# Tuning a nanobody against a Thiomonas anti-sigma factor antagonist

The target is the anti-sigma factor antagonist from Thiomonas: MDFIEQQAGPVCSVALQGALDIYAAAQVRERLADLIAQHPLIELQLAEVDEIDASGVQILLAAKQQASNLEHSLRLTAHSPAVIDALELCGLLAYFGDPVVEFGRSSQAKEHA

The starting nanobody, numbered sequentially along its chain, is: QVQLVETGGGLVQPGGSLRLSCAASGFTFRRVAMGWARQVPGKGLEWVSYIVTLGYTNYQDSVKGRFTISRDNAKSTVYLQMNSLKPEDTAVYYCATLRADPSSGDLIISWGQGTQVTVSS

Backbone model:
């Protein structure tokens, strides 16, 4: 599991790459919690998340709750098929509020300006 | 309802200093991240700095080391100390709130009316 972090003005953009699962859970949870505490606006890009299990879904839920408690913005974008399938199984697509039909190419190229 | 009032702008020579203040009302100040943006003549609006409720700060690269953002929750006020000012810092400076609606996650930014900073010999 790798993190690619960029700061564009007030927005902290983070791309996750690899498997978001029990083996990566502690690393991802810890780093994401730090970023949410430090930045009022976070965009989490999930296009390169190729596997996700129940631990991965719990990390995303905890991140949303932390951001809500701080009144910080956490937006999940560019969902991979694996993430879409897991969120659908858990009934959580609407909770995260991201459109599942976004163009991955346009969101990466245009959102980083 | 939300009111942000910037003060402390003015004319200053290159190398000089100014301290901007932003008095806030109409919301629970201690629970909201605050920031500064500037409208540079002939250019768009750009972010300068922000401070979250836990005290973490962030700065645009061009102002790092020269500008310091701070907040005083007892006075519901955010400050921008600007040192070593350059002509390119000339802009209208705006105070802003940076928050998300806890129910919807929608971004909510409220702006002040701005204060002019002019750095010129």
């Amino acid at each position: 599991m790798d993190f690619i972090e960029q700061q564009a003005g007030p927005v902290c953009s983070v791309a996750l790459q690899g498997a978001l699962d029990i083996y990566a859970a502690a690393q991802v949870r810890e780093r994401l919690a730090d970023l949410i505490a430090q930045h009022p606006l976070i965009e989490l890009q999930l296009a390169e998340v190729d596997e996700i299990d129940a631990s991965g879904v719990q990390i995303l839920l905890a991140a949303k709750q932390q951001a809500s408690n701080l009144e910080h913005s956490l937006r999940l974008t560019a969902h991979s098929p694996a993430v879409i399938d897991a969120l659908e199984l858990c009934g959580l697509l609407a909770y995260f509020g991201d459109p599942v039909v976004e163009f991955g190419r346009s969101s990466q190229a245009k959102e980083h300006a | 309802q939300v009111q942000l009032v910037e003060t402390g702008g003015g004319l200053v020579q290159p190398g000089g200093s100014l301290r901007l203040s932003c008095a806030a009302s109409g919301f629970t100040f201690r629970r909201v991240a605050m920031g500064w943006a500037r409208q540079v003549p002939g250019k768009g609006l750009e972010w300068v700095s922000y401070i979250v409720t836990l005290g973490y700060t962030n700065y645009q690269d061009s102002v790092k080391g020269r500008f310091t953002i701070s907040r005083d929750n007892a006075k519901s006020t955010v400050y921008l100390q600007m040192n070593s000012l350059k002509p390119e810092d000339t802009a209208v400076y705006y105070c802003a709130t940076l928050r998300a609606d806890p129910s919807s996650g929608d971004l909510i930014i409220s702006w002040g009316q701005g204060t002019q900073v002019t750095v010129s010999s």

Every structure and outcome here comes from prediction, with no affinity measured.

## 1. V52->L

What happens when V52->L lengthens a side chain in the binder's CDR2? The mutant ranks far below the starting design, which remains the template, the best design so far. Valine rests against target H39, P40 and H72, whereas with leucine the binder cannot be placed reliably. The space may be too tight for an extra carbon.

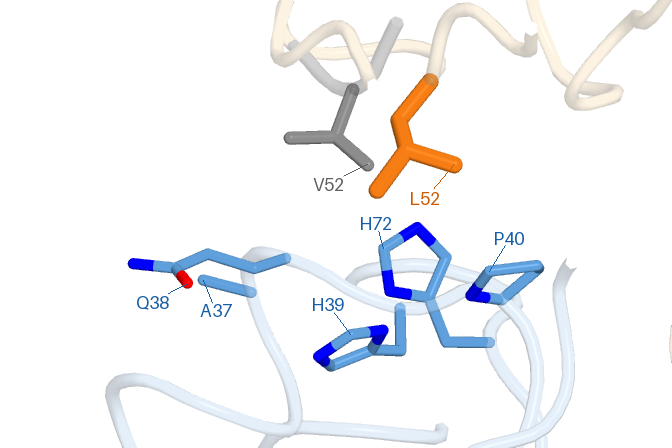
V52->L is shown with the old side chain in gray, the new one in orange, and target A37, Q38, H39, P40 and H72 in blue. Here and below, any dashes link polar atoms that lie close in one sampled model; a bond that most other predictions lack is treated as absent in the text.

## 2. V52->H

How does a polar ring fare there, with V52->H? It is predicted to bind far worse. No dependable arrangement emerges to replace valine's packing on target H39, P40 and H72. Histidine and leucine differ in polarity but are both larger than valine, which suggests a problem of size or shape.

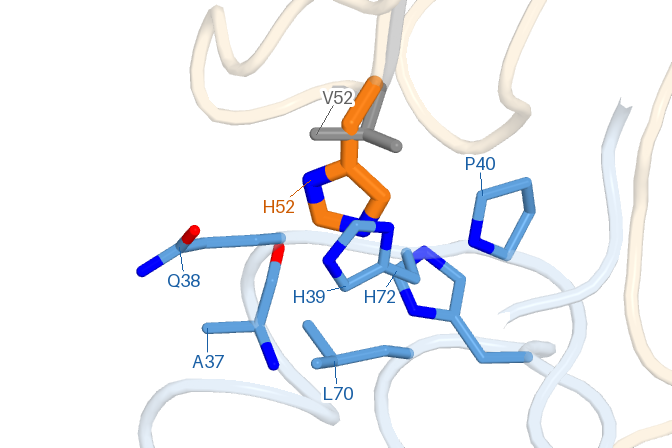
V52->H is laid onto the template's pose beside target H39, P40, L70 and H72.

## 3. Y56->P

What does Y56->P, also in CDR2, do to the complex? It is predicted to destabilize it. Tyrosine lies against target A37 and Q38, while the mutant's placement is uncertain. Proline removes the aromatic surface and restricts the backbone, and either effect could be responsible.

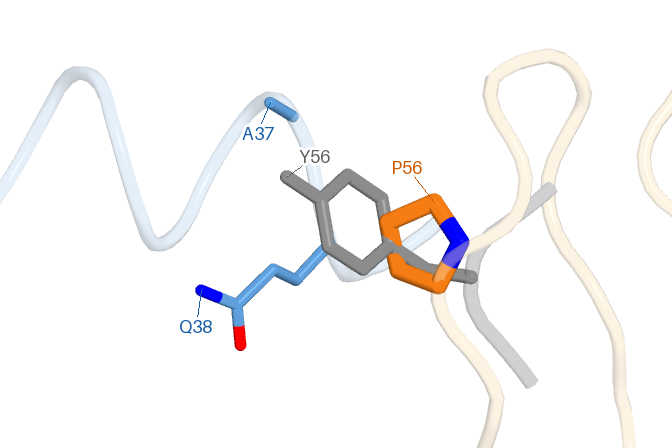
Y56->P appears with target A37 and Q38.

## 4. Y50->N

Can a smaller polar residue serve in CDR2, as in Y50->N? This mutant scores below the template. Tyrosine hydrogen-bonds to target Q7 and H39 and leans on P10 and P40. Asparagine yields no trustworthy model of the complex, probably because it lacks the reach and the ring to do both jobs.

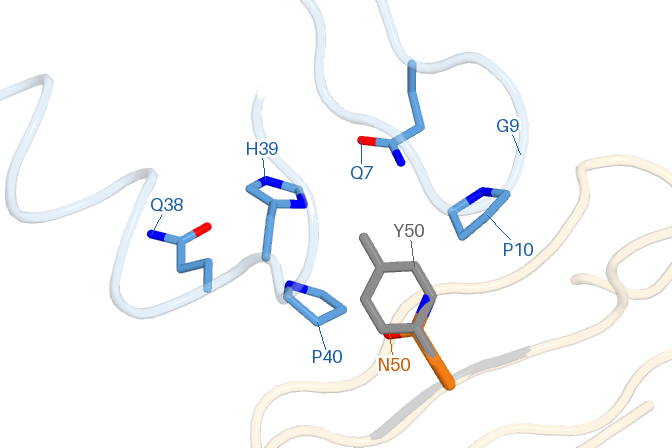
Y50->N is laid onto the template's pose near target Q7, P10, H39 and P40.

## 5. S104->Y

What comes of adding a ring to CDR3 with S104->Y? The mutant ranks higher and becomes the template. Serine has no consistent partner, and tyrosine only grazes target G97, but the binder shifts. Its R31, L54 and L98 gain packing on target E71, L70 and P10, respectively, while its A100 gives up a backbone hydrogen bond with E71 and contact with S73. The benefit may come from this repositioning.

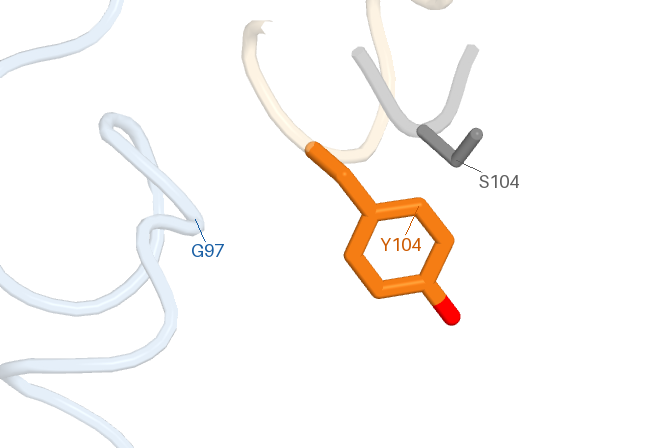
S104->Y is shown near target G97, with the old binder laid onto the new pose.

## 6. V52->L

Does V52->L behave differently now that the binder has moved? It is again predicted to bind far worse. Valine now nestles against target Q38, H39 and H72, and leucine once more leaves the binding mode unresolved. The apparent need for a compact residue holds in both templates.

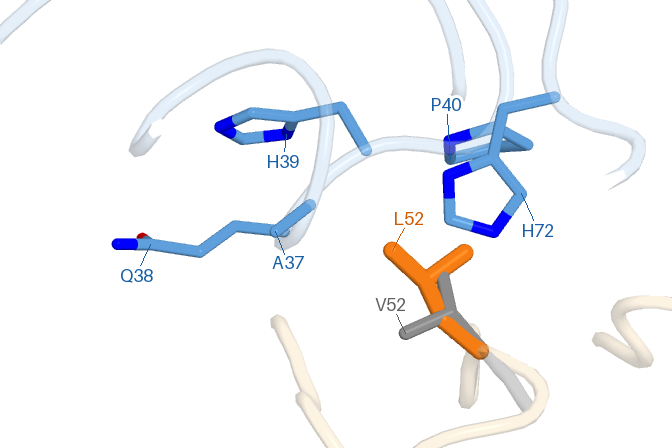
V52->L is laid onto the template's pose among target Q38, H39, P40 and H72.

## 7. G105->D

How does the design respond to a negative charge in CDR3, through G105->D? The change is predicted to stabilize the complex and is kept. Glycine only skims target L41, S73, L74 and R75. As the binder resettles, aspartate forms a salt bridge with target K64, packs against L74 and R75, and makes a backbone hydrogen bond to R75. An acid plausibly suits this basic patch, although replacing glycine may also steady the loop.

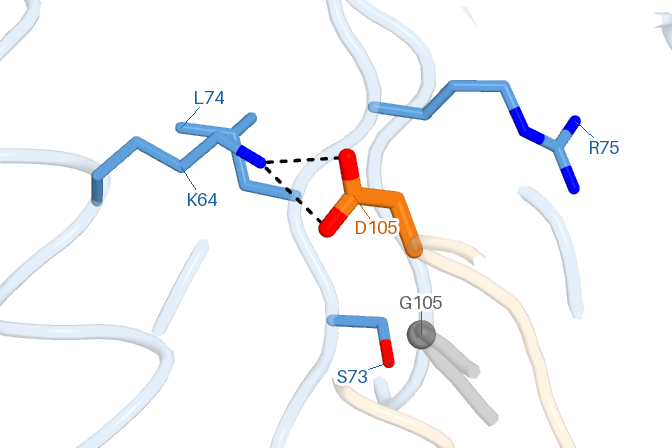
G105->D appears with target K64, S73, L74 and R75.

## 8. P102->K

What follows when P102->K replaces a CDR3 proline? The mutant scores above the template and takes its place. Neither residue keeps contact with the target, yet the binder moves. Its S103 and Y104 gain backbone hydrogen bonds to target K64, Y104 meets target S68, and D105 stops packing against target R75. Removing proline's constraint may let the neighbouring residues fit better.

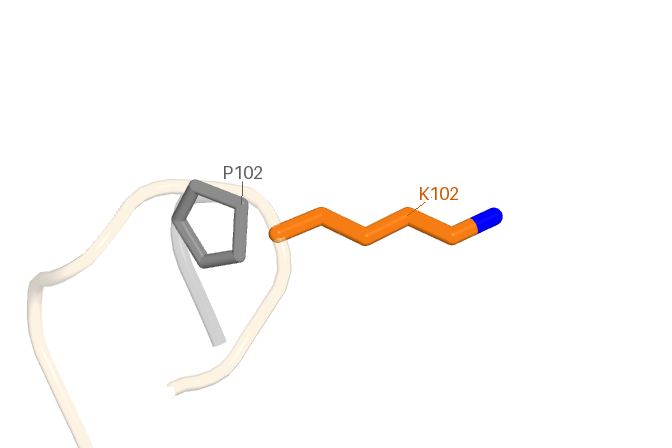
P102->K is shown with no target residue close enough to draw.

## 9. L107->G

What is the effect of removing a CDR3 side chain with L107->G? The design ranks far lower. Leucine covers target P10, P40 and L41, whereas glycine merely brushes L41 and S73. The binder shifts, gaining some packing on target P40 and S73 but losing contacts with Q38, P10 and K64. Leucine's hydrophobic bulk probably anchors the loop.

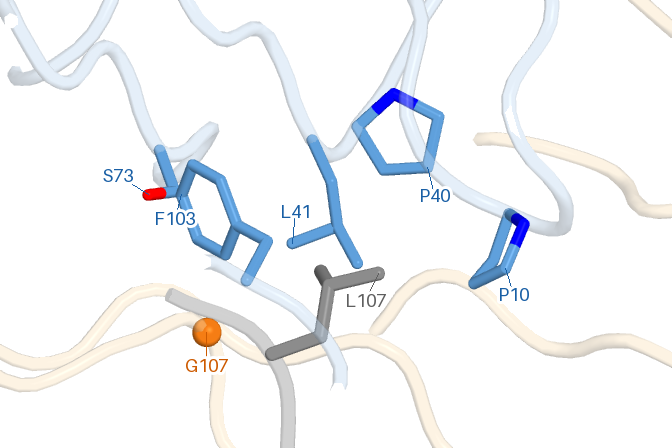
L107->G appears with target P10, P40, L41 and S73.

## 10. A33->D

Does an acid suit CDR1, with A33->D? The mutant is predicted to bind worse. Alanine hardly reaches target P40, while aspartate packs against it and hydrogen-bonds to H72. Packing is also gained elsewhere, but binder R31 loses its salt bridge with target E71, and binder V52 and L54 part from target Q38 and L70. These losses, or the cost of partly burying a charge, may outweigh the gains.

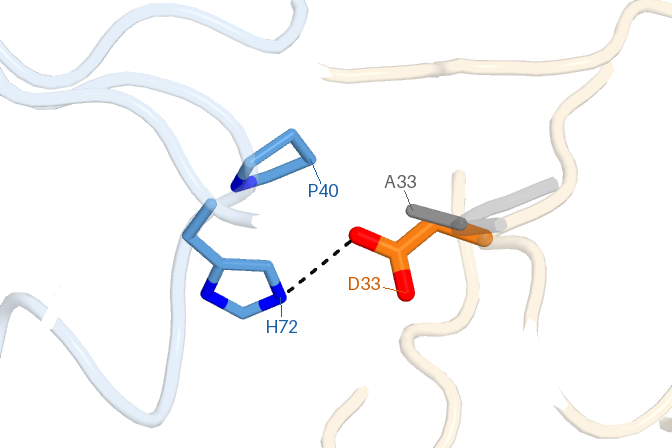
A33->D is shown beside target P40 and H72.

## 11. D105->R

What if D105->R reverses a charge in CDR3? The mutant ranks about level, and the template keeps aspartate. Arginine trades the salt bridge with target K64 for a hydrogen bond to the backbone of G97 and packing on G97 and D98. Binder S103 and Y104 also lose their backbone bonds to K64. The new contacts seem to compensate, so a negative charge is not essential here.

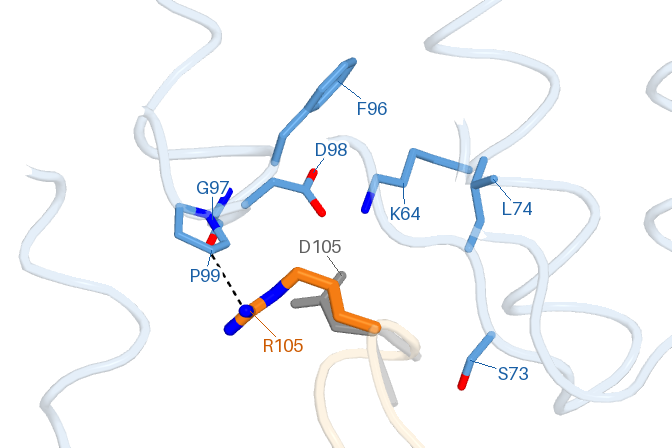
D105->R appears with target K64, G97 and D98.

## 12. R31->K

Does it matter which basic residue CDR1 carries, as tested by R31->K? Predicted binding is about the same, and arginine stays. Its salt bridge with target E71 dwindles to a faint contact with lysine. Meanwhile, binder V52 reaches target P40, and binder T53 hydrogen-bonds to target H72 and the backbone of L70, which may offset the loss.

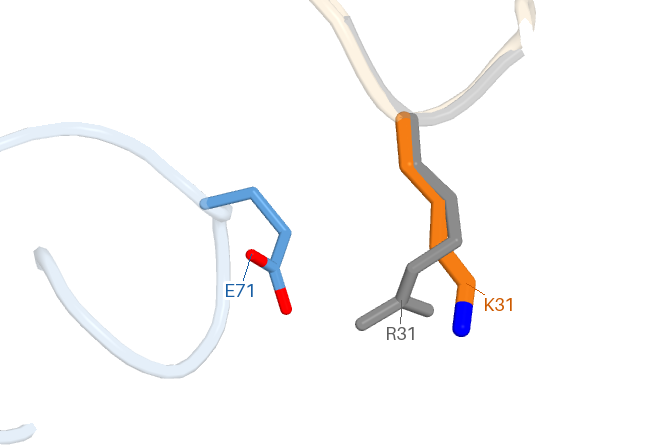
R31->K is shown beside target E71.

## 13. L54->V

How does shortening a CDR2 side chain with L54->V turn out? It scores roughly even with the template and is not adopted. Leucine rests on target A37 and L70, which valine scarcely reaches. That packing appears to contribute little.

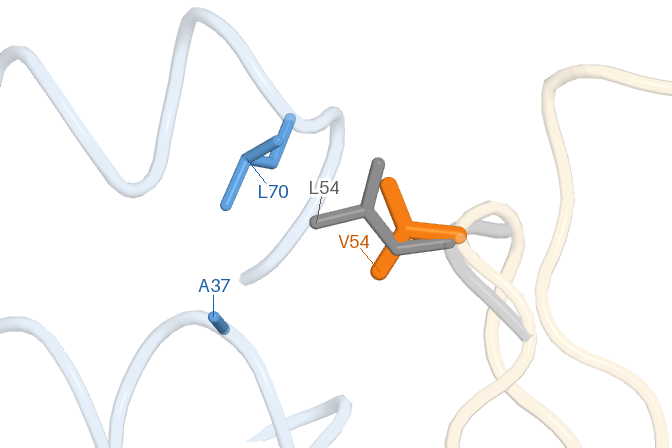
L54->V appears with target A37 and L70.

## 14. Y56->F

What happens when Y56->F removes a hydroxyl from CDR2? The ranking hardly moves, so tyrosine remains. Phenylalanine lies against target A37 and Q38 just as tyrosine does. Together with the proline result, this suggests that the ring, or a backbone free of proline's constraint, matters more than the hydroxyl.

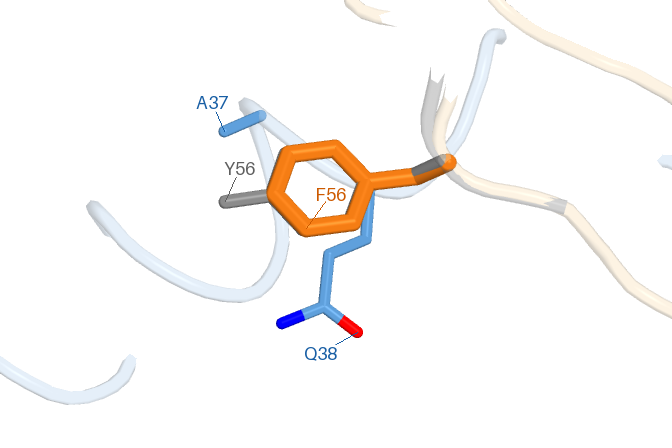
Y56->F is shown with target A37 and Q38.

## 15. T53->S

And if T53->S takes a methyl group from CDR2? The mutant is predicted to bind about as well, and the template stands. Threonine only grazes target L70 and H72, and serine has no lasting contact. Binder V52 also loses its packing on target Q38, apparently at little cost.

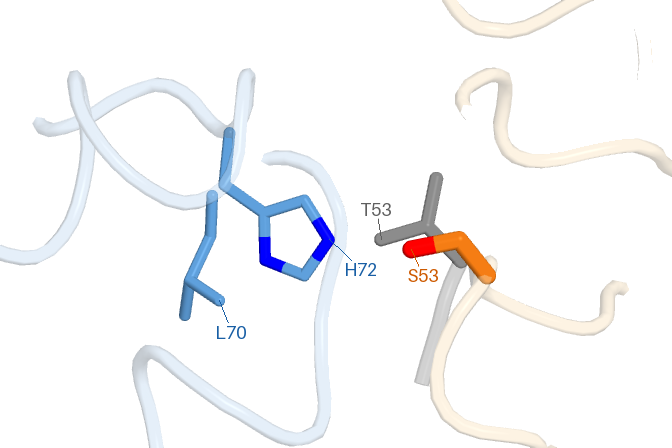
T53->S appears near target L70 and H72.

## 16. D101->R

How does another CDR3 charge reversal, D101->R, fare? It scores far below the template. Both residues just skim target S73, so direct contacts do not explain the drop. Binder S103 and Y104 lose their backbone bonds to target K64, Y104 leaves target S68, and binder D105 ends up near the like-charged target D98. Since D105->R loses the same bonds without penalty, a reshaped loop and charge repulsion are likelier causes.

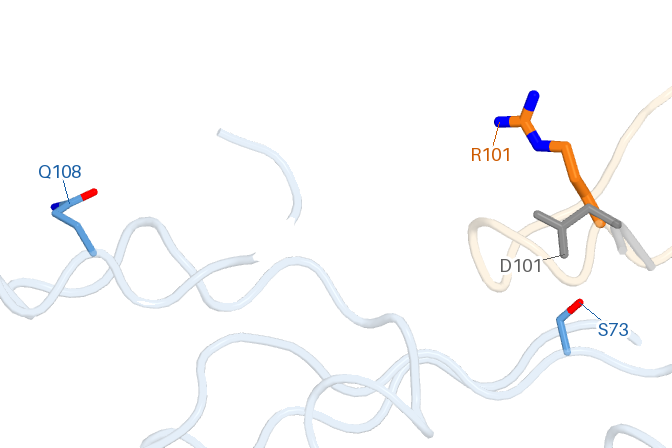
D101->R is shown with target S73 and Q108.

## What this target wants from a binder

The best design carries S104->Y, G105->D and P102->K, ranks far above the start, and has a confidently predicted interface: QVQLVETGGGLVQPGGSLRLSCAASGFTFRRVAMGWARQVPGKGLEWVSYIVTLGYTNYQDSVKGRFTISRDNAKSTVYLQMNSLKPEDTAVYYCATLRADKSYDDLIISWGQGTQVTVSS

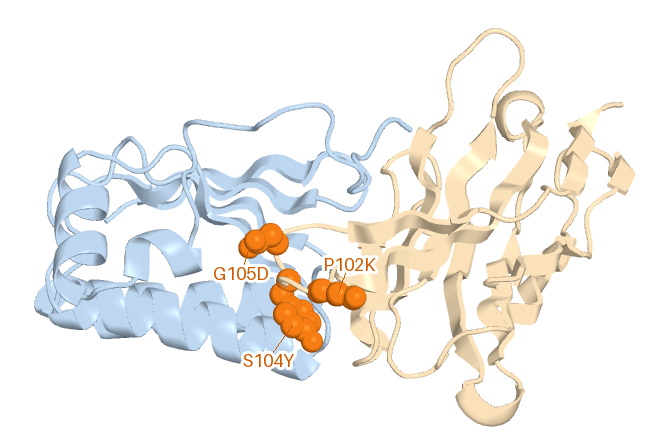
The whole complex shows the target in pale blue and the binder in pale orange, with the changed side chains as orange spheres.

The predictions favor close packing around target P10, H39, P40, L41 and H72. On the binder, this calls for a compact valine at 52, a ring that can hydrogen-bond at 50, and hydrophobic bulk at 107. Either tyrosine or phenylalanine at 56 covers target A37 and Q38, and positions 31, 53 and 54 tolerate conservative changes.

The predicted gains all arise in CDR3, whose residues 103 to 106 engage the target around K64 and R75, often through backbone hydrogen bonds. Lysine is favored over proline at 102 and tyrosine over serine at 104, while aspartate and arginine serve about equally at 105.

The predictions argue against larger residues at 52, asparagine at 50, proline at 56, glycine at 107 and aspartate at 33. They also strongly disfavor arginine at 101, even though that position hardly meets the target.